Edits to a minibinder against a DjlA domain protein

The target was the bacterial co-chaperone DjlA N-terminal domain-containing protein.

Target sequence: MNTLNWSKKEFEVYVLLFAAHCNHFESQEEQEYILNRVDENLYNKIHTEVVIDSEETNLNKIQQYLSENDFSQSEKEALIKDIKNVFFADGTVDAIEKKIFALLKKIID

Starting binder sequence: SSPPEELDALIRRAERLIARLGDRADPDVRDVFELVVRNKHGKNIERTIMIARLVVPVAAQELKNLQ

Predicted complex (target, then binder):
């Protein structure tokens, strides 16, 4: 089965865009952070997929990719750091955002 | 179903999963669940629903991992 025919980069972008969506803003700062790390065509392709998928589908795809592809502990830590940078890209951190971030970390572990 | 009804259904699902986990429930999962419950009549119902939709599969995975 080949439904998750992502490169690791495409997976990373999917996860980062999902995290931004959970924050409800996809702020200019969050978008810029991601676009500085991938080309615009890849960004647009994956952004469309994230938005069309339900939240349950987003989570299921993320967990499926992690189970089917080898990620070292250091690779997981790097992804978690990128999620943190996206989630708090505007420099503000409230208590709700911290709790949502903690939950997203659980999904990656 | 309407947004309040969907949120109530999500809360009931999460509550049952967390009850089965008992004291073994991850504190972050429990904290986020309590935040959802605290805000179920709040002004930001769409965000509260999205957070509740996140709690349910995370709690379910936690329970599966213990089995």
């Amino acid at each position: 089965m080949n439904t998750l025919n992502w490169s690791k980069k495409e997976f990373e972008v999917y996860v980062l865009l999902f995290a931004a969506h959970c924050n409800h803003f996809e702020s200019q700062e969050e978008q810029e952070y991601i676009l500085n790390r991938v080309d615009e065509n890849l960004y647009n392709k994956i952004h469309t997929e994230v938005v069309i998928d339900s939240e349950e589908t987003n989570l299921n795809k993320i967990q499926q990719y992690l189970s089917e592809n080898d990620f070292s502990q250091s690779e997981k830590e790097a992804l978690i750091k990128d999620i943190k940078n996206v989630f708090f890209a505007d420099g503000t951190v409230d208590a709700i955002e911290k709790k949502i971030f903690a939950l997203l970390k659980k999904i990656i572990d | 179903s309407s947004p309040p009804e969907e949120l109530d259904a999500l809360i009931r699902r999460a509550e049952r999963l967390i009850a089965r986990l008992g004291d073994r429930a991850d504190p972050d999962v429990r904290d986020v669940f309590e935040l959802v419950v605290r805000n179920k009549h709040g002004k930001n119902i769409e965000r509260t629903i999205m957070i509740a939709r996140l709690v349910v599969p995370v709690a379910a995975q936690e329970l599966k991992n213990l089995q």

Every structure described here, and every gain, loss or lack of change, was computed rather than measured.

1. L54F enlarged Leu54, in the binder's third helix, which rested against the target's Leu59, Leu103 and Leu104. Binding held steady, per the model, and the starting design remained the baseline. The candidate could not be placed reliably on the target, so the ring's contacts were unknown.

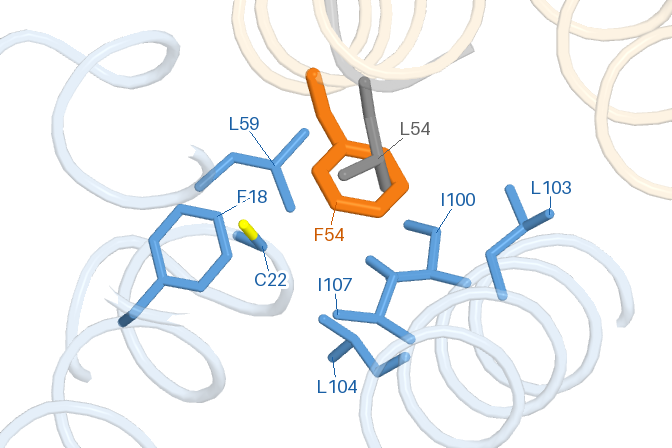
L54F, with the old side chain in gray, the new one in orange, and target residues including Leu59, Leu103 and Leu104 in blue. These views use one predicted model apiece and draw its polar contacts as dashes; the text goes by what most predictions agree on, which may be fewer bonds.

2. Q61L replaced a third-helix glutamine that grazed the target's Gln63. When it was introduced, predicted binding improved, and this candidate became the baseline. Leu61 settled against Gln63, while the binder's Arg47 left the target's His24. A nonpolar side chain probably covered this spot better than a flexible amide.

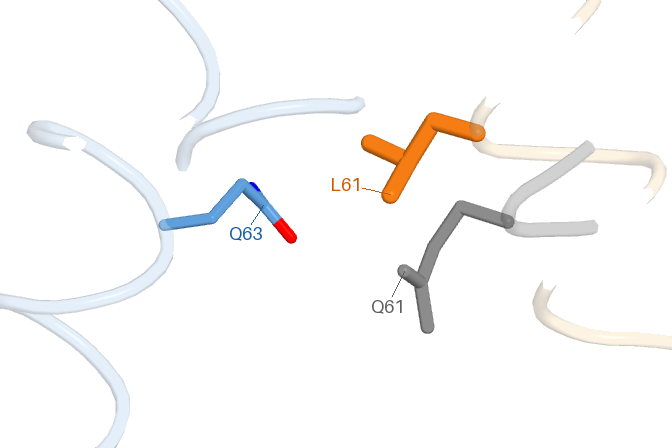
Q61L beside target Gln63.

3. R47T shortened third-helix Arg47, which in this baseline hydrogen-bonded to the backbone of target Asn23, leaned on Phe25 and formed a salt bridge with Asp94. Modelled binding deteriorated, so arginine stayed. Thr47 touched only the target's His24, and was probably too short to replace the polar links arginine made in this pose.

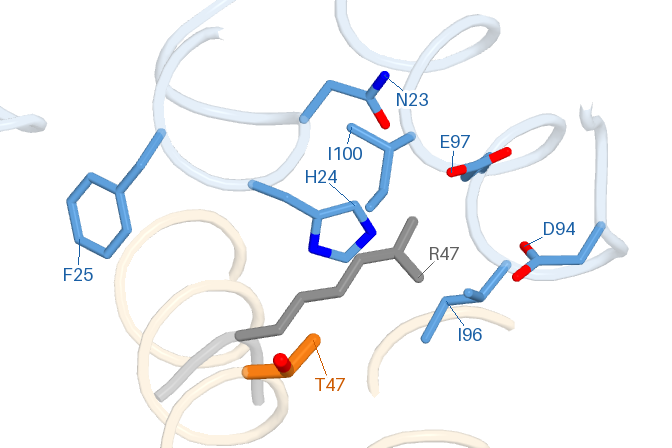
R47T near target Asn23, His24, Phe25 and Asp94.

4. R13Y put an aromatic ring in the first helix, where Arg13 brushed the target's Glu56. The edit impaired predicted binding and was dropped. No dependable pose emerged to explain this, though removing a positive charge near a glutamate may have contributed.

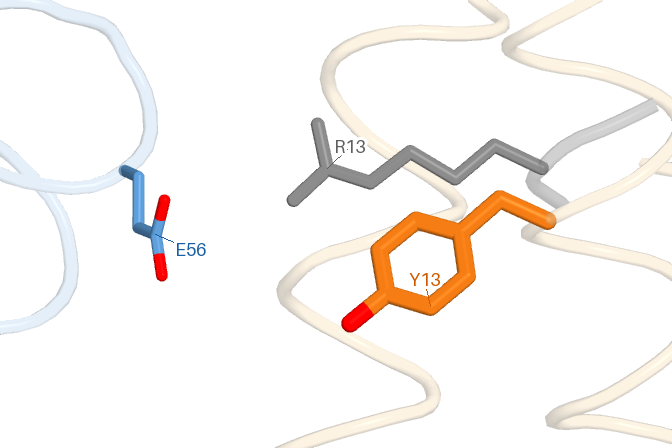
R13Y beside target Glu56.

5. V32L lengthened second-helix Val32, which lay against the target's Lys99 and Leu103. There was reason to expect stronger binding, and the edit joined the baseline. Leu32 met target Lys99 and Ile100, suggesting that its extra reach suited this patch. Binder Val29 gained contact with Leu103, and binder Asp28 traded close contact with Lys106 for a salt bridge to Lys99, while binder Ile51 eased away from Ile100.

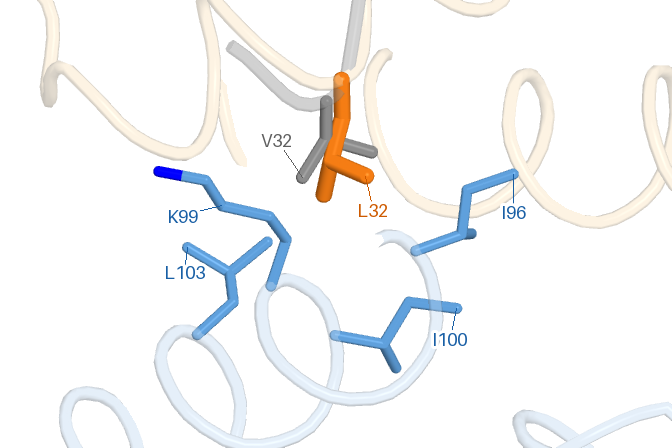
V32L among target Ile96, Lys99, Ile100 and Leu103.

6. E46R reversed the charge of third-helix Glu46, which had no lasting contact with the target. The computed verdict on binding was little change, and the baseline stood. Arg46 only skimmed the target's Phe25, probably too far toward the edge for its charge to matter.

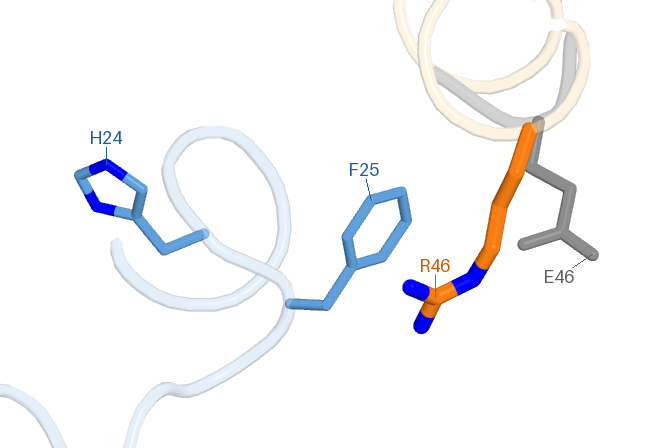
E46R near target His24 and Phe25.

7. L32M exchanged the second-helix leucine touching target Lys99 and Ile100 for methionine. Binding dropped sharply, per the model, and leucine was retained. Met32 had the same partners, while binder Val29 lost target Leu103 and binder Leu54 gained Ile100. These shifts hardly explained so large a loss, but branched leucine may have fitted better than a longer, more flexible chain.

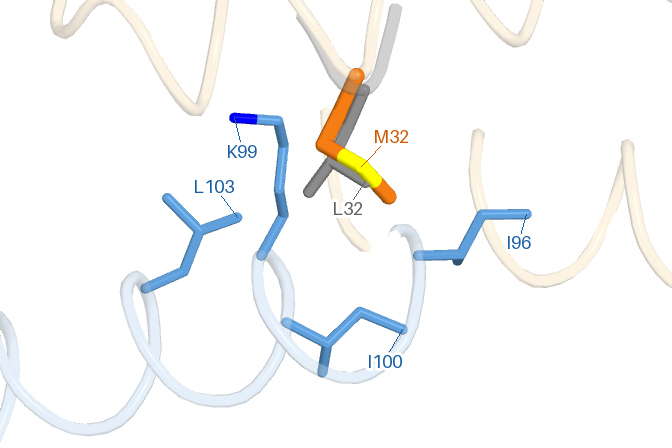
L32M among target Ile96, Lys99, Ile100 and Leu103.

8. M50A trimmed third-helix Met50, which sat against the target's Cys22. With this edit in place, predicted binding held steady, so the baseline was unchanged. Ala50 touched target His24, and the binder's Arg47, Leu54 and Pro57 picked up target Ile96, Ile100 and Glu55, respectively. Those gains may have offset the smaller side chain and a lost salt bridge between binder Arg53 and Glu55.

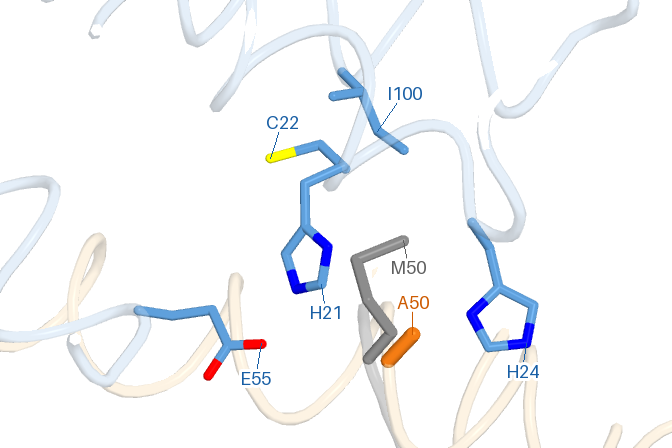
M50A near target His21, Cys22, His24 and Glu55.

9. R53E reversed the charge of third-helix Arg53, which lay along the target's Glu55 and formed a salt bridge with it. Predicted binding deteriorated greatly, and the edit was discarded. The pose was too uncertain to read. Candidate 8 had lost the bridge at no net cost, so repulsion from Glu55 or the loss of arginine's long contact surface seemed likelier causes.

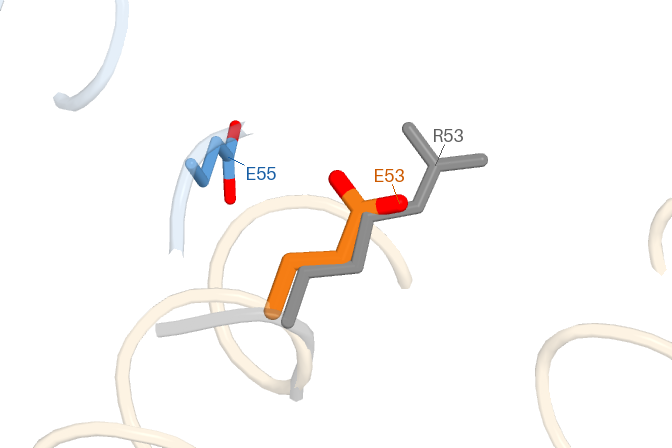
R53E beside target Glu55.

10. M50S put a small polar residue in place of the methionine touching target Cys22. It hardly moved predicted binding, and Met50 stayed. Ser50 met target Phe25. As with alanine, binder Leu54 and Pro57 gained target Ile100 and Glu55, while binder Arg53 lost its salt bridge. The interface apparently could adjust around a small residue here.

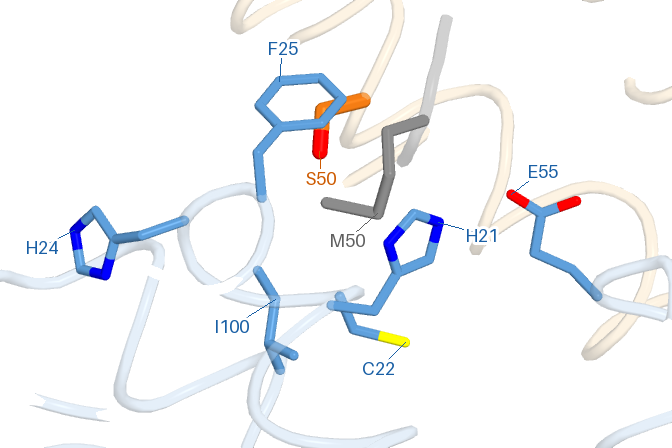
M50S near target Cys22, His24, Phe25 and Glu55.

11. I51Y enlarged third-helix Ile51, which made only glancing contact with the target's Ile96 and Ile100. The calculations pointed to weaker binding, so isoleucine was kept. Tyr51 pressed against both residues, while binder Asp28 and Leu54 added contact with target Lys99 and Glu55, respectively. Added contact did not explain the decline, though the ring's bulk or its hydroxyl may have been hard to accommodate.

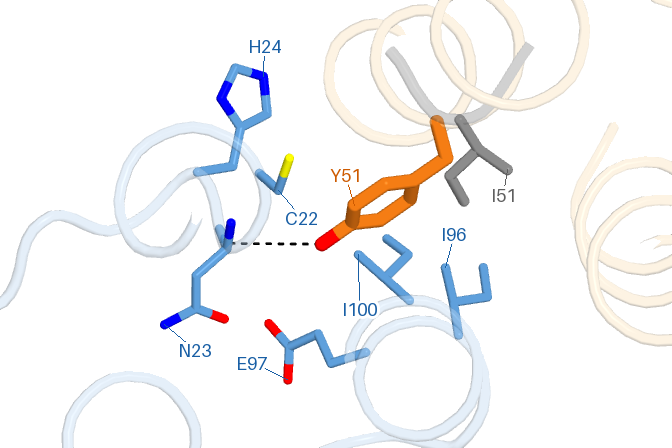
I51Y near target Ile96, Glu97 and Ile100.

12. I45P replaced third-helix Ile45, which had no persistent target partner. The verdict on modelled binding was steady, and the baseline stood. Pro45 also stayed clear of the target. Proline often disrupts helices, but may have been tolerated because it lay near the start of this one.

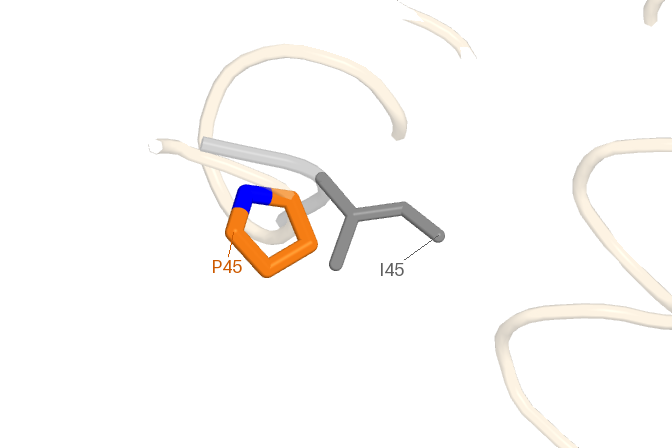
I45P, with no target residue close enough to be drawn.

13. R53I placed a branched hydrocarbon where Arg53 lay along target Glu55 and paired with its charge. Binding fell steeply, per the model, and arginine again stayed. The candidate's placement was unreliable. Since an uncharged replacement also fared badly, repulsion could not explain both results, and arginine's length and charge together probably suited this position.

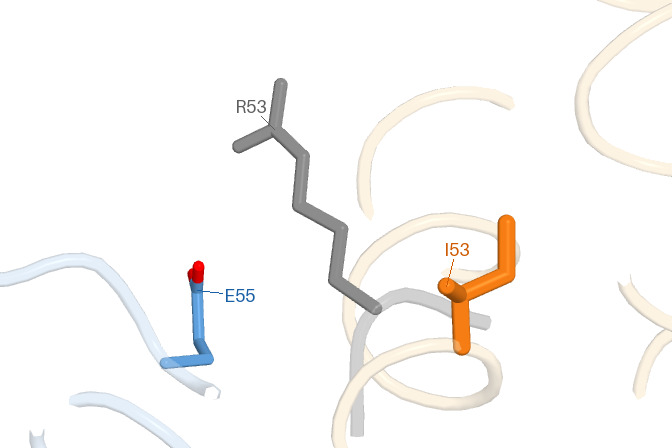
R53I laid onto the earlier design's pose, beside target Glu55.

14. D28N neutralized second-helix Asp28, which formed salt bridges with the target's Lys99 and Lys106. When it entered the baseline, predicted binding improved, and it was carried forward. Asn28 nestled against target Lys99 and Leu103. Binder Glu62 gained a salt bridge to Lys106 and binder Leu54 reached Ile100, while binder Asp26 stopped leaning on Lys106. A neutral amide was probably easier to bury beside Leu103, with other binder acids serving the lysines.

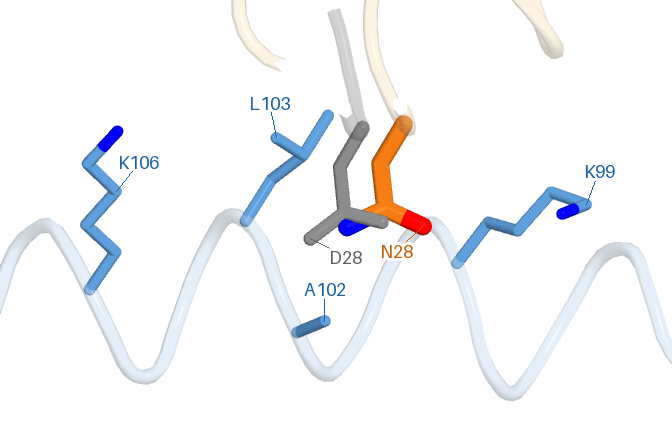
D28N among target Lys99, Ala102, Leu103 and Lys106.

15. P57A replaced a proline within the third helix that contacted the target's Glu56 and Leu59. For this candidate, modelled binding improved, making it the baseline. Ala57 kept both partners and added target Glu55. Farther along, binder Leu61 reached target Ile107, and binder Lys64 and Asn65 hydrogen-bonded to target Asn60 and Gln63, respectively. Restoring a backbone hydrogen-bond donor may have let a more regular helix lie along the target.

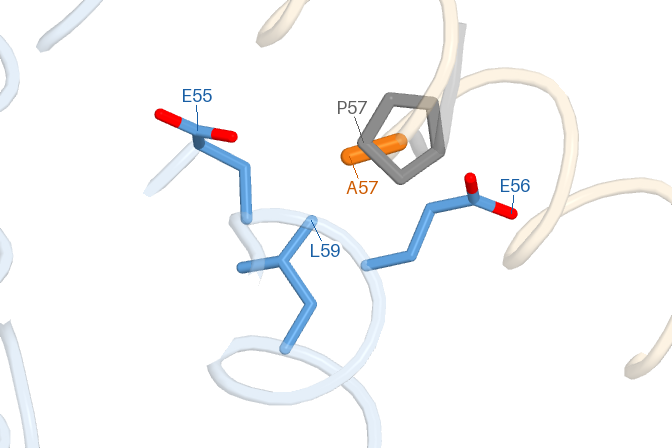
P57A beside target Glu55, Glu56 and Leu59.

16. A57L added bulk where Ala57 faced target Glu55, Glu56 and Leu59. The edit severely impaired predicted binding and was not kept. Leu57 had the same partners, but binder Arg13 lost a salt bridge to Glu56 and binder Lys64 lost its hydrogen bond to Asn60. The binder's Asp26 shifted from target Leu103 to Lys106, while its Leu32 and Leu54 gained Leu103. The larger side chain probably acted as a wedge, tilting the binder.

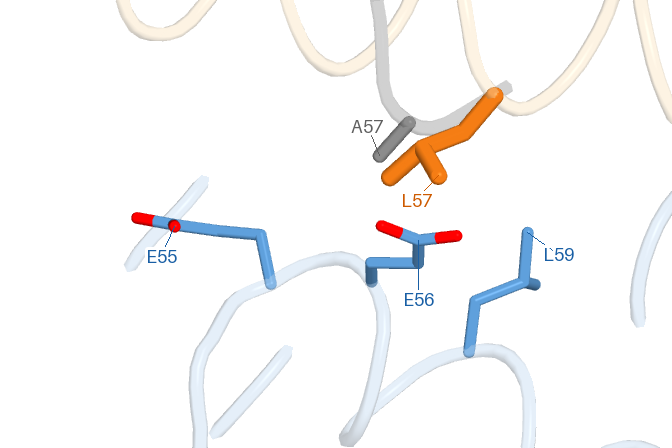
A57L beside target Glu55, Glu56 and Leu59.

17. R47N shortened Arg47, which by now only grazed the target's His24 and Ile96. Binding was expected to be neither stronger nor weaker, and the baseline stood. Asn47 rested on His24, as threonine had in candidate 3. The outcomes may have differed because arginine no longer had polar links to lose.

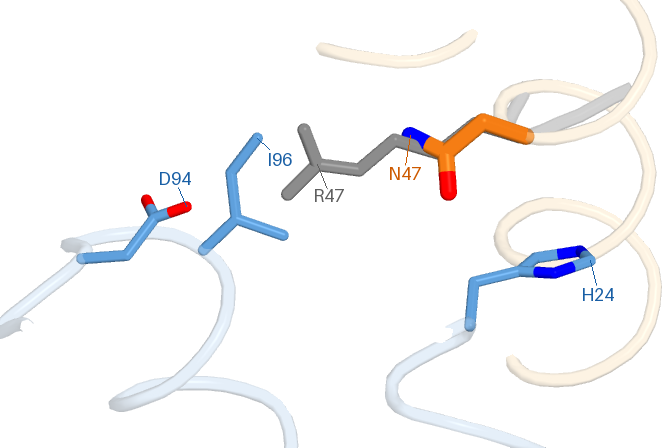
R47N near target His24, Asp94 and Ile96.

The best design overall was candidate 15, combining D28N, V32L, P57A and Q61L. Its predicted binding was far better than that of the start, and its interface was modelled with confidence.

Final binder sequence: SSPPEELDALIRRAERLIARLGDRADPNVRDLFELVVRNKHGKNIERTIMIARLVVAVAALELKNLQ

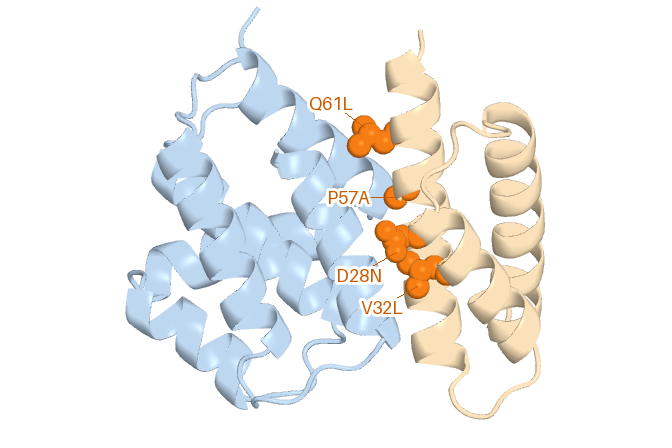
The final complex, with the target in pale blue, the binder in pale orange, and side chains that differ from the start as orange spheres.

The predictions favored a nonpolar binder face across the target's Leu59, Ile96, Ile100, Leu103 and Ile107. In the binder's second helix, that meant leucine at 32 and neutral asparagine at 28, alongside Val29 and Leu35. In the third, it meant small, helix-friendly alanine at 57 and leucine at 61, alongside Leu54 and Val58.

Around that face, they favored keeping binder Arg53 and Arg13 opposite target Glu55 and Glu56. The final model also paired binder Asp31 with target Lys99 and binder Asp26 and Glu62 with Lys106, with hydrogen bonds from binder Lys64 and Asn65, though none of these five positions was varied.

The predictions argued most strongly against methionine at binder position 32, leucine at 57, and glutamate or isoleucine at 53. They also disfavored tyrosine at 13 or 51, and threonine at 47 when arginine there made polar contacts. The edits tried at 45, 46, 50 and 54 made little predicted difference.